# Side-chain swaps in a minibinder against an HxlR family regulator

The target is an HxlR family transcriptional regulator from Actinomycetes.

Target sequence: MLPEHLDPDALLWDLHRRIVPENLPAAPTLVEFRFPEHGPRPYYLLARRPDVTVCDEDGGHPVALRIEADLDALTRYWLGEVGWSHLLRADLITLTGPSTLRRAFPTWFSGYLLAAKSA

Starting binder sequence: SIERRIEREVRRQVRERLRRRGARLLSISFFFELEGNILYVMVRFRYRKRDGTVVYNIIFFRVRDPRRRGWLERFRREAAVLIDVILRASD

Backbone model:
Amino acid sequence: MLPEHLDPDALLWDLHRRIVPENLPAAPTLVEFRFPEHGPRPYYLLARRPDVTVCDEDGGHPVALRIEADLDALTRYWLGEVGWSHLLRADLITLTGPSTLRRAFPTWFSGYLLAAKSA
Amino acid sequence: SIERRIEREVRRQVRERLRRRGARLLSISFFFELEGNILYVMVRFRYRKRDGTVVYNIIFFRVRDPRRRGWLERFRREAAVLIDVILRASD
Repeated sequence: MLPEHLDPDALLWDLHRRIVPENLPAAPTLVEFRFPEHGPRPYYLLARRPDVTVCDEDGGHPVALRIEADLDALTRYWLGEVGWSHLLRADLITLTGPSTLRRAFPTWFSGYLLAAKSA
Repeated sequence: SIERRIEREVRRQVRERLRRRGARLLSISFFFELEGNILYVMVRFRYRKRDGTVVYNIIFFRVRDPRRRGWLERFRREAAVLIDVILRASD
């Protein structure tokens, strides 16, 4: 693991570029990320299908899915070095929100999840 | 260029929304990557809230078909939504 991949900016940039729009929820979904070892600062990703407009007349868009993760572990998952189940069992990632969103989140991204081998 | 137009528009919208919140933009930077017909954009910015707190935000954009007519208007609408959402989440 290269030290520059311990930057939340770099990881979130890669996640953003690998979103598969067809796998996203129909409704715009605001995701909050926190990486405790890098401080209290939250990061936000709005998962939105390209043709869906956020119509916001209700005074805000609530966070639908909160993710607290060990940055190194999530980066290793993203690079295909560890599996999603490992992150969950080892408490290296915690997802808070509706169970449908929690289960779907890893499927939003192309690459390592979809390329997982039948070993 | 397409990138410069994006930078100007985002800077304009961020400053406007921060001003309405009594906040001040401290720094803003852009990173671009074109892959196929999608221009990926990362915007990093820092601002000072009315109470003196410094906030750091990152916004990501996906600009589809940036060489076709209408891309800038589509981008302006998307930027308005995303900037507002991110700033509200940081309030």

All structures and binding effects described here are computed predictions, and none has been measured.

## Step 1. Met42Glu + Ala89Asp

Against the starting design, which is the first incumbent, the predicted effect of Met42Glu + Ala89Asp is strongly negative. Binder Met42 originally lies against target Trp13, and binder Ala89 against target Tyr44. The variant cannot be placed reliably on the target. Putting carboxylates against aromatic rings is probably costly, though either swap could be responsible.

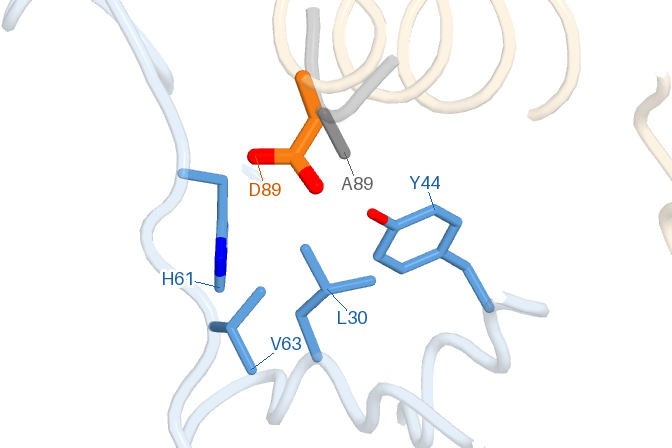
Ala89Asp overlaid on the incumbent's pose, with the old side chain gray, the new one orange, and target Leu30, Tyr44, His61 and Val63 blue. Dashes in these pictures mark polar contacts in a single prediction; the text counts only contacts that most of the models share.

## Step 2. Tyr40Lys + Ser90Arg

Tyr40Lys + Ser90Arg is expected to reduce affinity sharply. In the incumbent, Tyr40 rests on target Trp13 and Arg17 and hydrogen-bonds to the Arg17 backbone, while binder Ser90 only grazes target Tyr44. No dependable bound arrangement emerges for the variant. Trading a ring for a positive charge beside Arg17 is a plausible cause, but that swap is not tested alone.

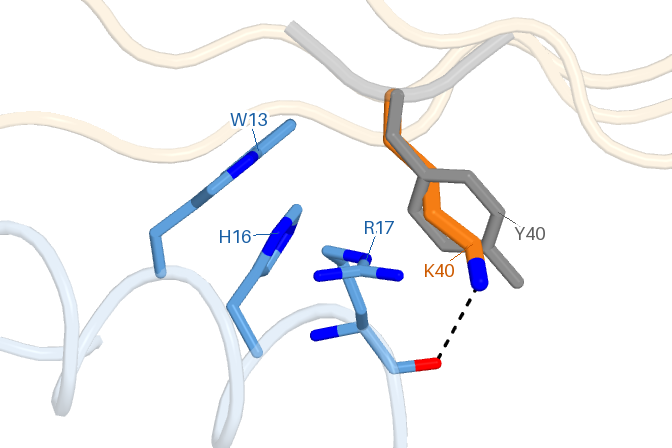
Tyr40Lys beside target Trp13, His16 and Arg17.

## Step 3. Tyr40Leu + Arg88Tyr

The predicted effect of Tyr40Leu + Arg88Tyr is negative. Binder Leu40 still meets target Trp13 and Arg17, but lacks the hydrogen bond. Binder Arg88 brushes target Gly59 and Gly60, whereas Tyr88 finds no lasting partner. Leucine may cover Trp13 and Arg17 less well than a flat ring does, although the second swap could contribute.

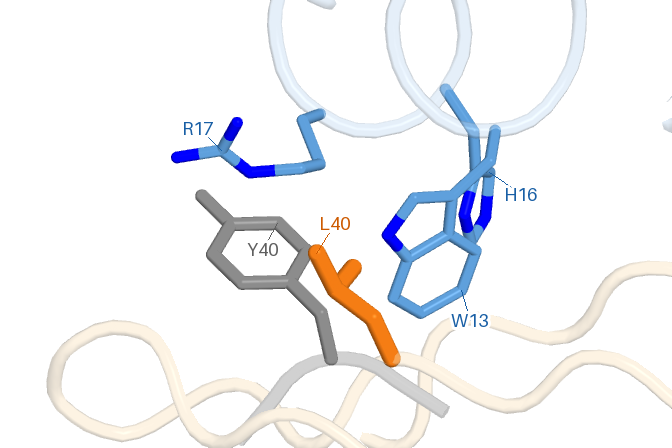
Tyr40Leu with target Trp13, His16 and Arg17.

## Step 4. Ala89Val

Ala89Val is expected to enhance affinity, and the variant becomes the incumbent. Near the end of the binder's second helix, valine keeps alanine's packing against target Tyr44 without the backbone hydrogen bond. Binder Glu78 also stops packing against target Arg48. Extra nonpolar surface beside Tyr44 may outweigh these losses, but the contacts themselves show no gain.

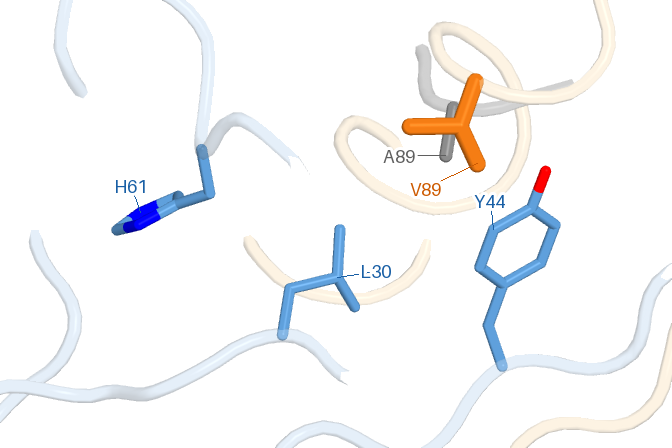
Ala89Val among target Leu30, Tyr44 and His61.

## Step 5. Glu33Asp + Glu35Val

For Glu33Asp + Glu35Val the predicted effect is negative, so the Val89 incumbent stays. Both glutamates, on the binder's first strand, form salt bridges with target Arg17. The shorter Asp33 preserves its bridge, while Val35 makes no sustained contact. The missing charge at 35 is a reasonable suspect, though contacts elsewhere shift too.

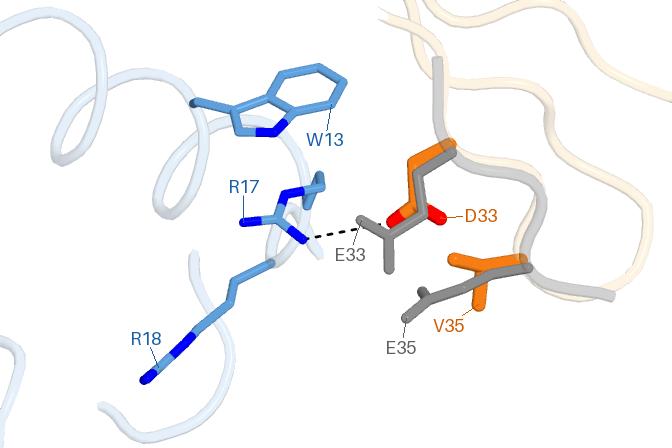
Glu33Asp + Glu35Val near target Trp13, Arg17 and Arg18.

## Step 6. Phe60Tyr

Phe60Tyr has a strongly negative predicted effect. Either ring reaches from the binder's third strand to target Leu12, Trp13 and His16, and tyrosine adds a hydrogen bond to the backbone of target Asp9. The likely lesson is that a new hydrogen bond need not repay the cost of stripping water from a hydroxyl and fitting it into a snug site.

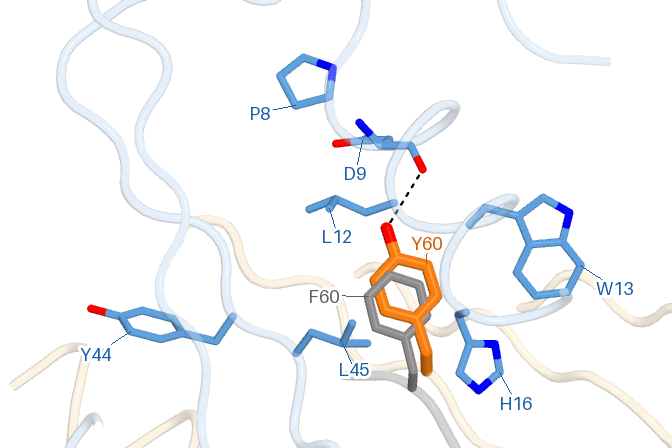
Phe60Tyr with nearby target residues, including Asp9, Leu12, Trp13 and His16.

## Step 7. Phe60Ser + Val89Phe

Together, Phe60Ser + Val89Phe are expected to reduce affinity greatly. The variant's placement is too uncertain to assign contacts. Serine probably leaves a gap beside target Leu12, Trp13 and His16, and phenylalanine at binder position 89 may crowd target Tyr44. Their contributions cannot be separated.

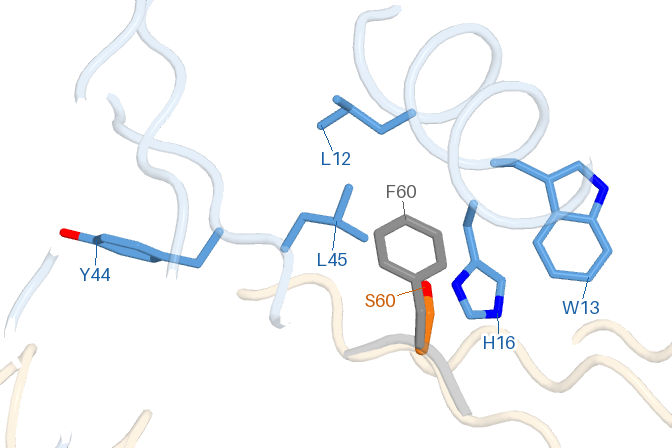
Phe60Ser overlaid on the incumbent's pose, with target Leu12, Trp13, His16, Tyr44 and Leu45.

## Step 8. Phe60Asn

With Phe60Asn, the predicted effect is negative. Asparagine retains contact with target Trp13 and His16 but no longer reaches Leu12, and binder Arg62 loses its hydrogen bond to the backbone of target Ile19. Taken with tyrosine and serine, this suggests that the site prefers a fully nonpolar ring of phenylalanine's size.

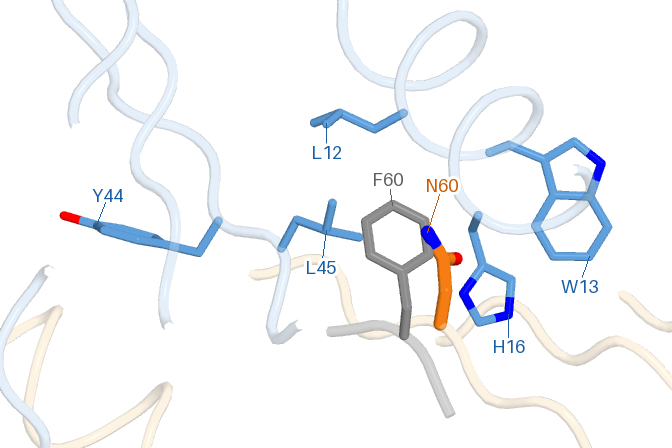
Phe60Asn amid target Leu12, Trp13, His16, Tyr44 and Leu45.

## Step 9. Glu78Leu + Val81Ile

Glu78Leu + Val81Ile is expected to reduce affinity by a wide margin. On the binder's second helix, Leu78 replaces a salt bridge to target Arg48 with simple packing. Binder Ile81 keeps valine's contact with target Val54 but loses that with Asp56. Lost charge pairing, awkward bulk at 81, or both could account for the result.

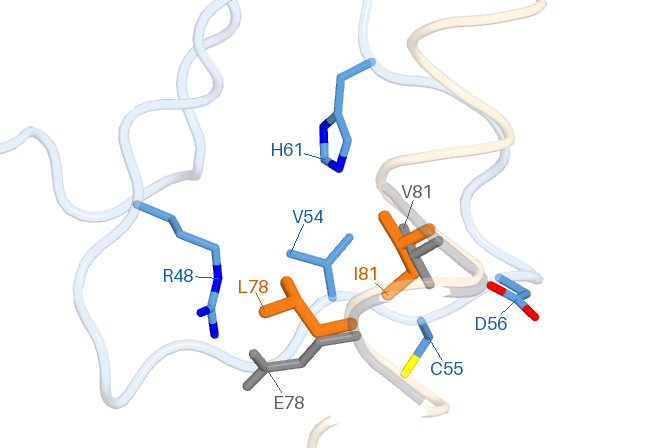
Glu78Leu + Val81Ile opposite target Arg48, Val54, Cys55, Asp56 and His61.

## Step 10. Phe31Trp + Arg64His

The predicted effect of Phe31Trp + Arg64His is about neutral, and neither swap is kept. Binder Trp31 leans on target Trp13 as phenylalanine does, and binder His64 settles against target Pro50, which arginine only skims. The second helix gains some contacts, while the bond from binder Arg62 to target Ile19 disappears. These changes may offset one another.

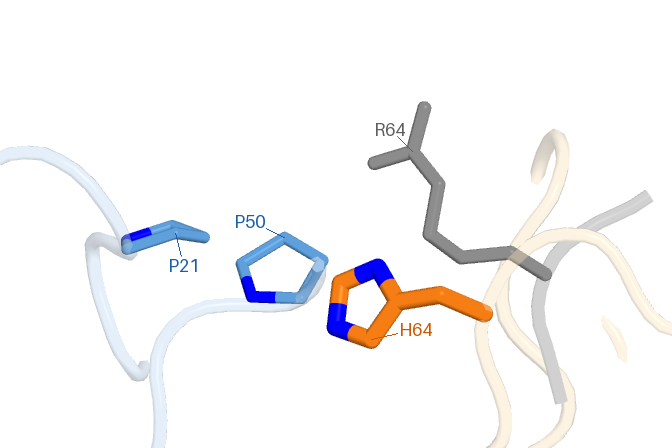
Arg64His near target Pro21 and Pro50.

## Step 11. Glu33Lys

Glu33Lys leaves predicted affinity essentially unchanged, and the incumbent stands. Lysine gives up the salt bridge to target Arg17 but lies along both that residue and Trp13. Tolerance of a charge reversal suggests that this bridge is dispensable, perhaps because binder Glu35 still pairs with Arg17.

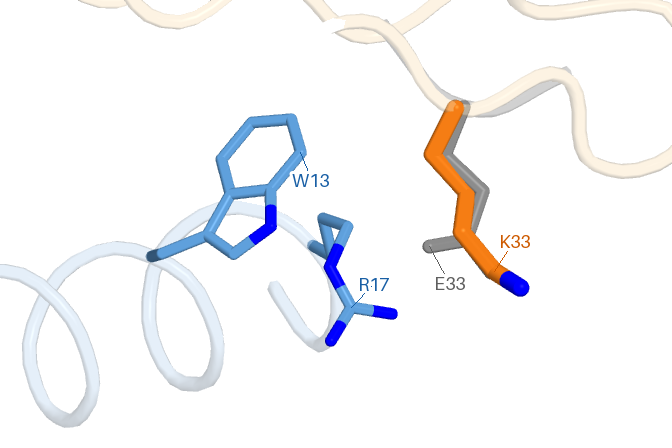
Glu33Lys alongside target Trp13 and Arg17.

## Step 12. Phe31Tyr + Ile58Tyr

A large negative effect is predicted for Phe31Tyr + Ile58Tyr. Binder position 31 still touches target Trp13, and position 58 still touches target Asp9 and Tyr43, so these contacts do not explain the drop. A bulky ring may fit poorly in isoleucine's place, but neither swap is isolated.

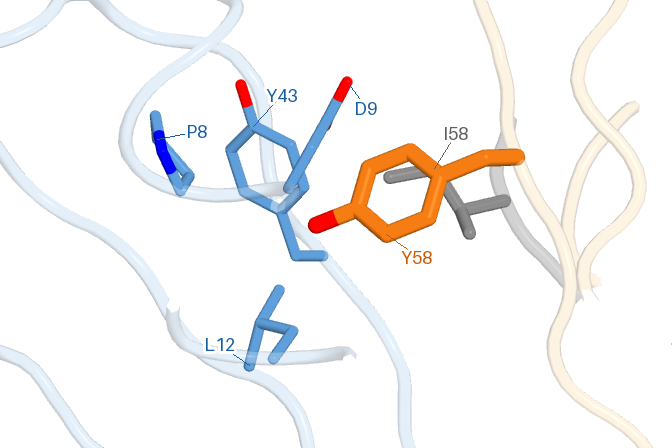
Ile58Tyr next to target Pro8, Asp9, Leu12 and Tyr43.

## Step 13. Tyr40Phe + Asp84Lys

Tyr40Phe + Asp84Lys has a positive predicted effect, and both swaps enter the incumbent. Binder Tyr40 has already lost its hydrogen bond by this stage, and phenylalanine preserves its packing against target Trp13 and Arg17. Binder Asp84 sits close to the like charge of target Asp56, whereas Lys84 hydrogen-bonds to that residue's backbone. The backbone bond from binder position 89 to target Tyr44 also returns. Relief of repulsion is a likely contributor, though the credit belongs to the pair.

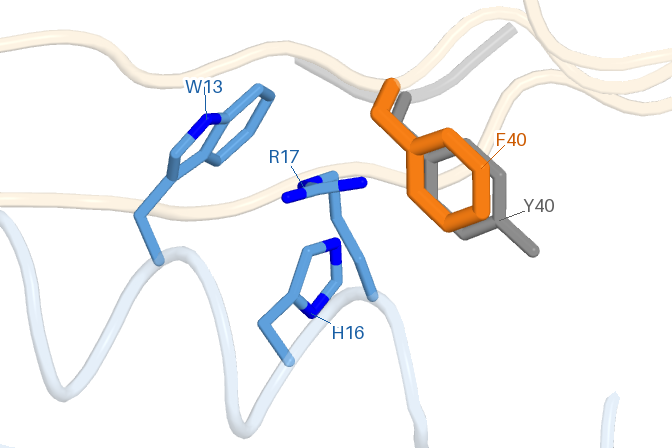
Tyr40Phe against target Trp13, His16 and Arg17.

## Step 14. Phe61Ser + Val89Ala

Phe61Ser + Val89Ala is expected to enhance affinity, and both are carried forward, restoring the original alanine. Binder position 61 bonds to target His16 through its backbone before and after, and position 89 keeps its packing and backbone bond with target Tyr44. The contacts offer no explanation. Since valine is favored in step 4, Ser61 may supply the gain, but the surrounding design has changed.

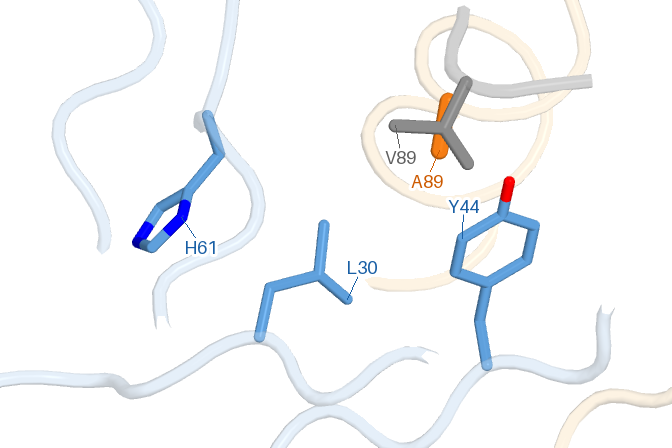
Val89Ala with target Leu30, Tyr44 and His61.

## Step 15. Arg62Met

The predicted effect of Arg62Met is strongly negative. Binder Arg62 hydrogen-bonds to the backbones of target His16 and Ile19, while methionine can only nestle against them and Pro50. Other losses include the salt bridge from binder Glu35 to target Arg17 and the bond from binder Ala89 to target Tyr44. The Ile19 bond vanishes with little consequence in steps 10 and 11, so the His16 bond or the wider disturbance probably matters more.

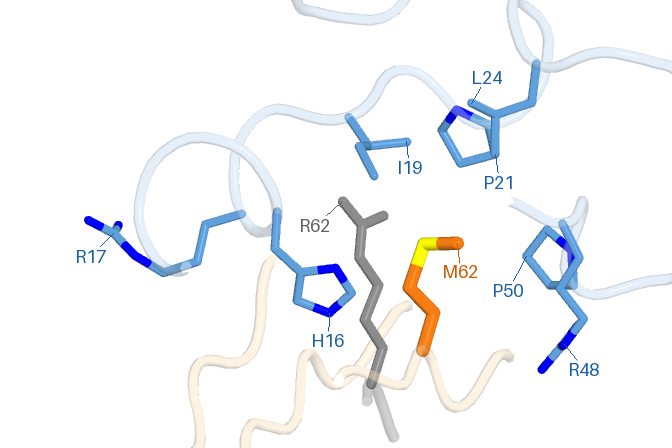
Arg62Met with surrounding target residues, including His16, Ile19 and Pro50.

## Step 16. Met42Ile

Met42Ile is expected to reduce affinity severely. Both side chains touch target Trp13, and binder Lys84 even gains a salt bridge to target Asp56, although binder Arg62 releases target Ile19. These changes do not account for so large a drop. Flexible, unbranched methionine may follow the tryptophan's surface in a way that isoleucine cannot.

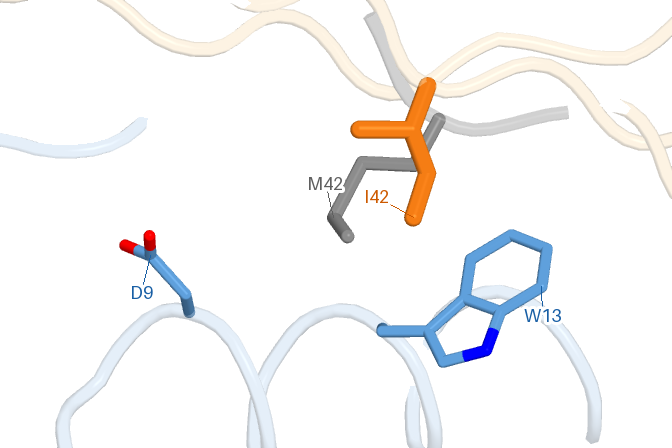
Met42Ile close to target Asp9 and Trp13.

## Step 17. Arg88Asn

Little or no change in affinity is predicted for Arg88Asn, so arginine stays. Binder Arg88 only brushes the target loop from Asp58 to Gly60, while asparagine hydrogen-bonds to the Gly59 backbone. At the rim of the interface, such a bond may merely replace one with water.

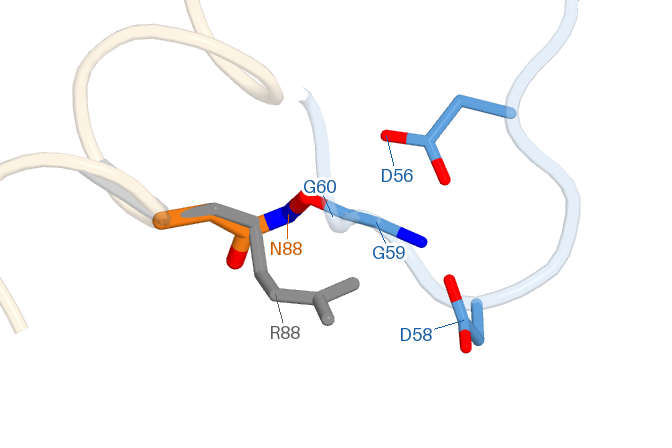
Arg88Asn by target Asp56, Asp58, Gly59 and Gly60.

## The resulting design and what the target wants

The best design is the incumbent from step 14. It differs from the start by Tyr40Phe + Phe61Ser + Asp84Lys, and the combined predicted effect is strongly positive.

Final binder sequence: SIERRIEREVRRQVRERLRRRGARLLSISFFFELEGNILFVMVRFRYRKRDGTVVYNIIFSRVRDPRRRGWLERFRREAAVLIKVILRASD

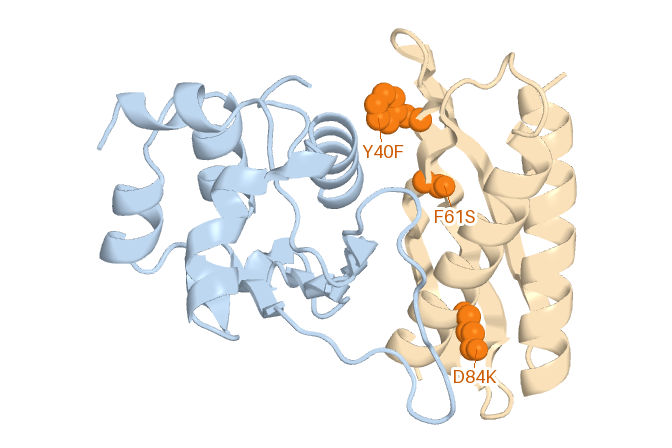
The whole final complex, with the target pale blue, the binder pale orange and side chains that differ from the start as orange spheres.

The predictions favor closely fitted nonpolar side chains around target Trp13: an aromatic ring at binder position 40, methionine at 42 and phenylalanine at 60. Polar contacts surround this patch. Binder Arg62 and the backbone of Ser61 engage target His16, binder Glu33 and Glu35 pair with target Arg17, and binder Arg44 and Tyr56, both untested, hold target Asp9.

Along the binder's second helix, the favored design sets nonpolar Val81, Leu82, Val85, Ile86 and Ala89 against target Val54, Leu46, Leu30, His61 and Tyr44. It also matches charges, with binder Glu78 facing target Arg48 and binder Lys84 facing target Asp56, though the evidence for both comes from paired swaps. Binder position 89 accepts alanine or valine, and positions 33 and 88 show some latitude.

The predictions argue most directly against polar groups at binder position 60, isoleucine at 42 and a nonpolar replacement for Arg62. Paired swaps add caution about charge at 40, 42 or 89, losing the acid at 35 or 78, and extra bulk at 58, 81 or 89.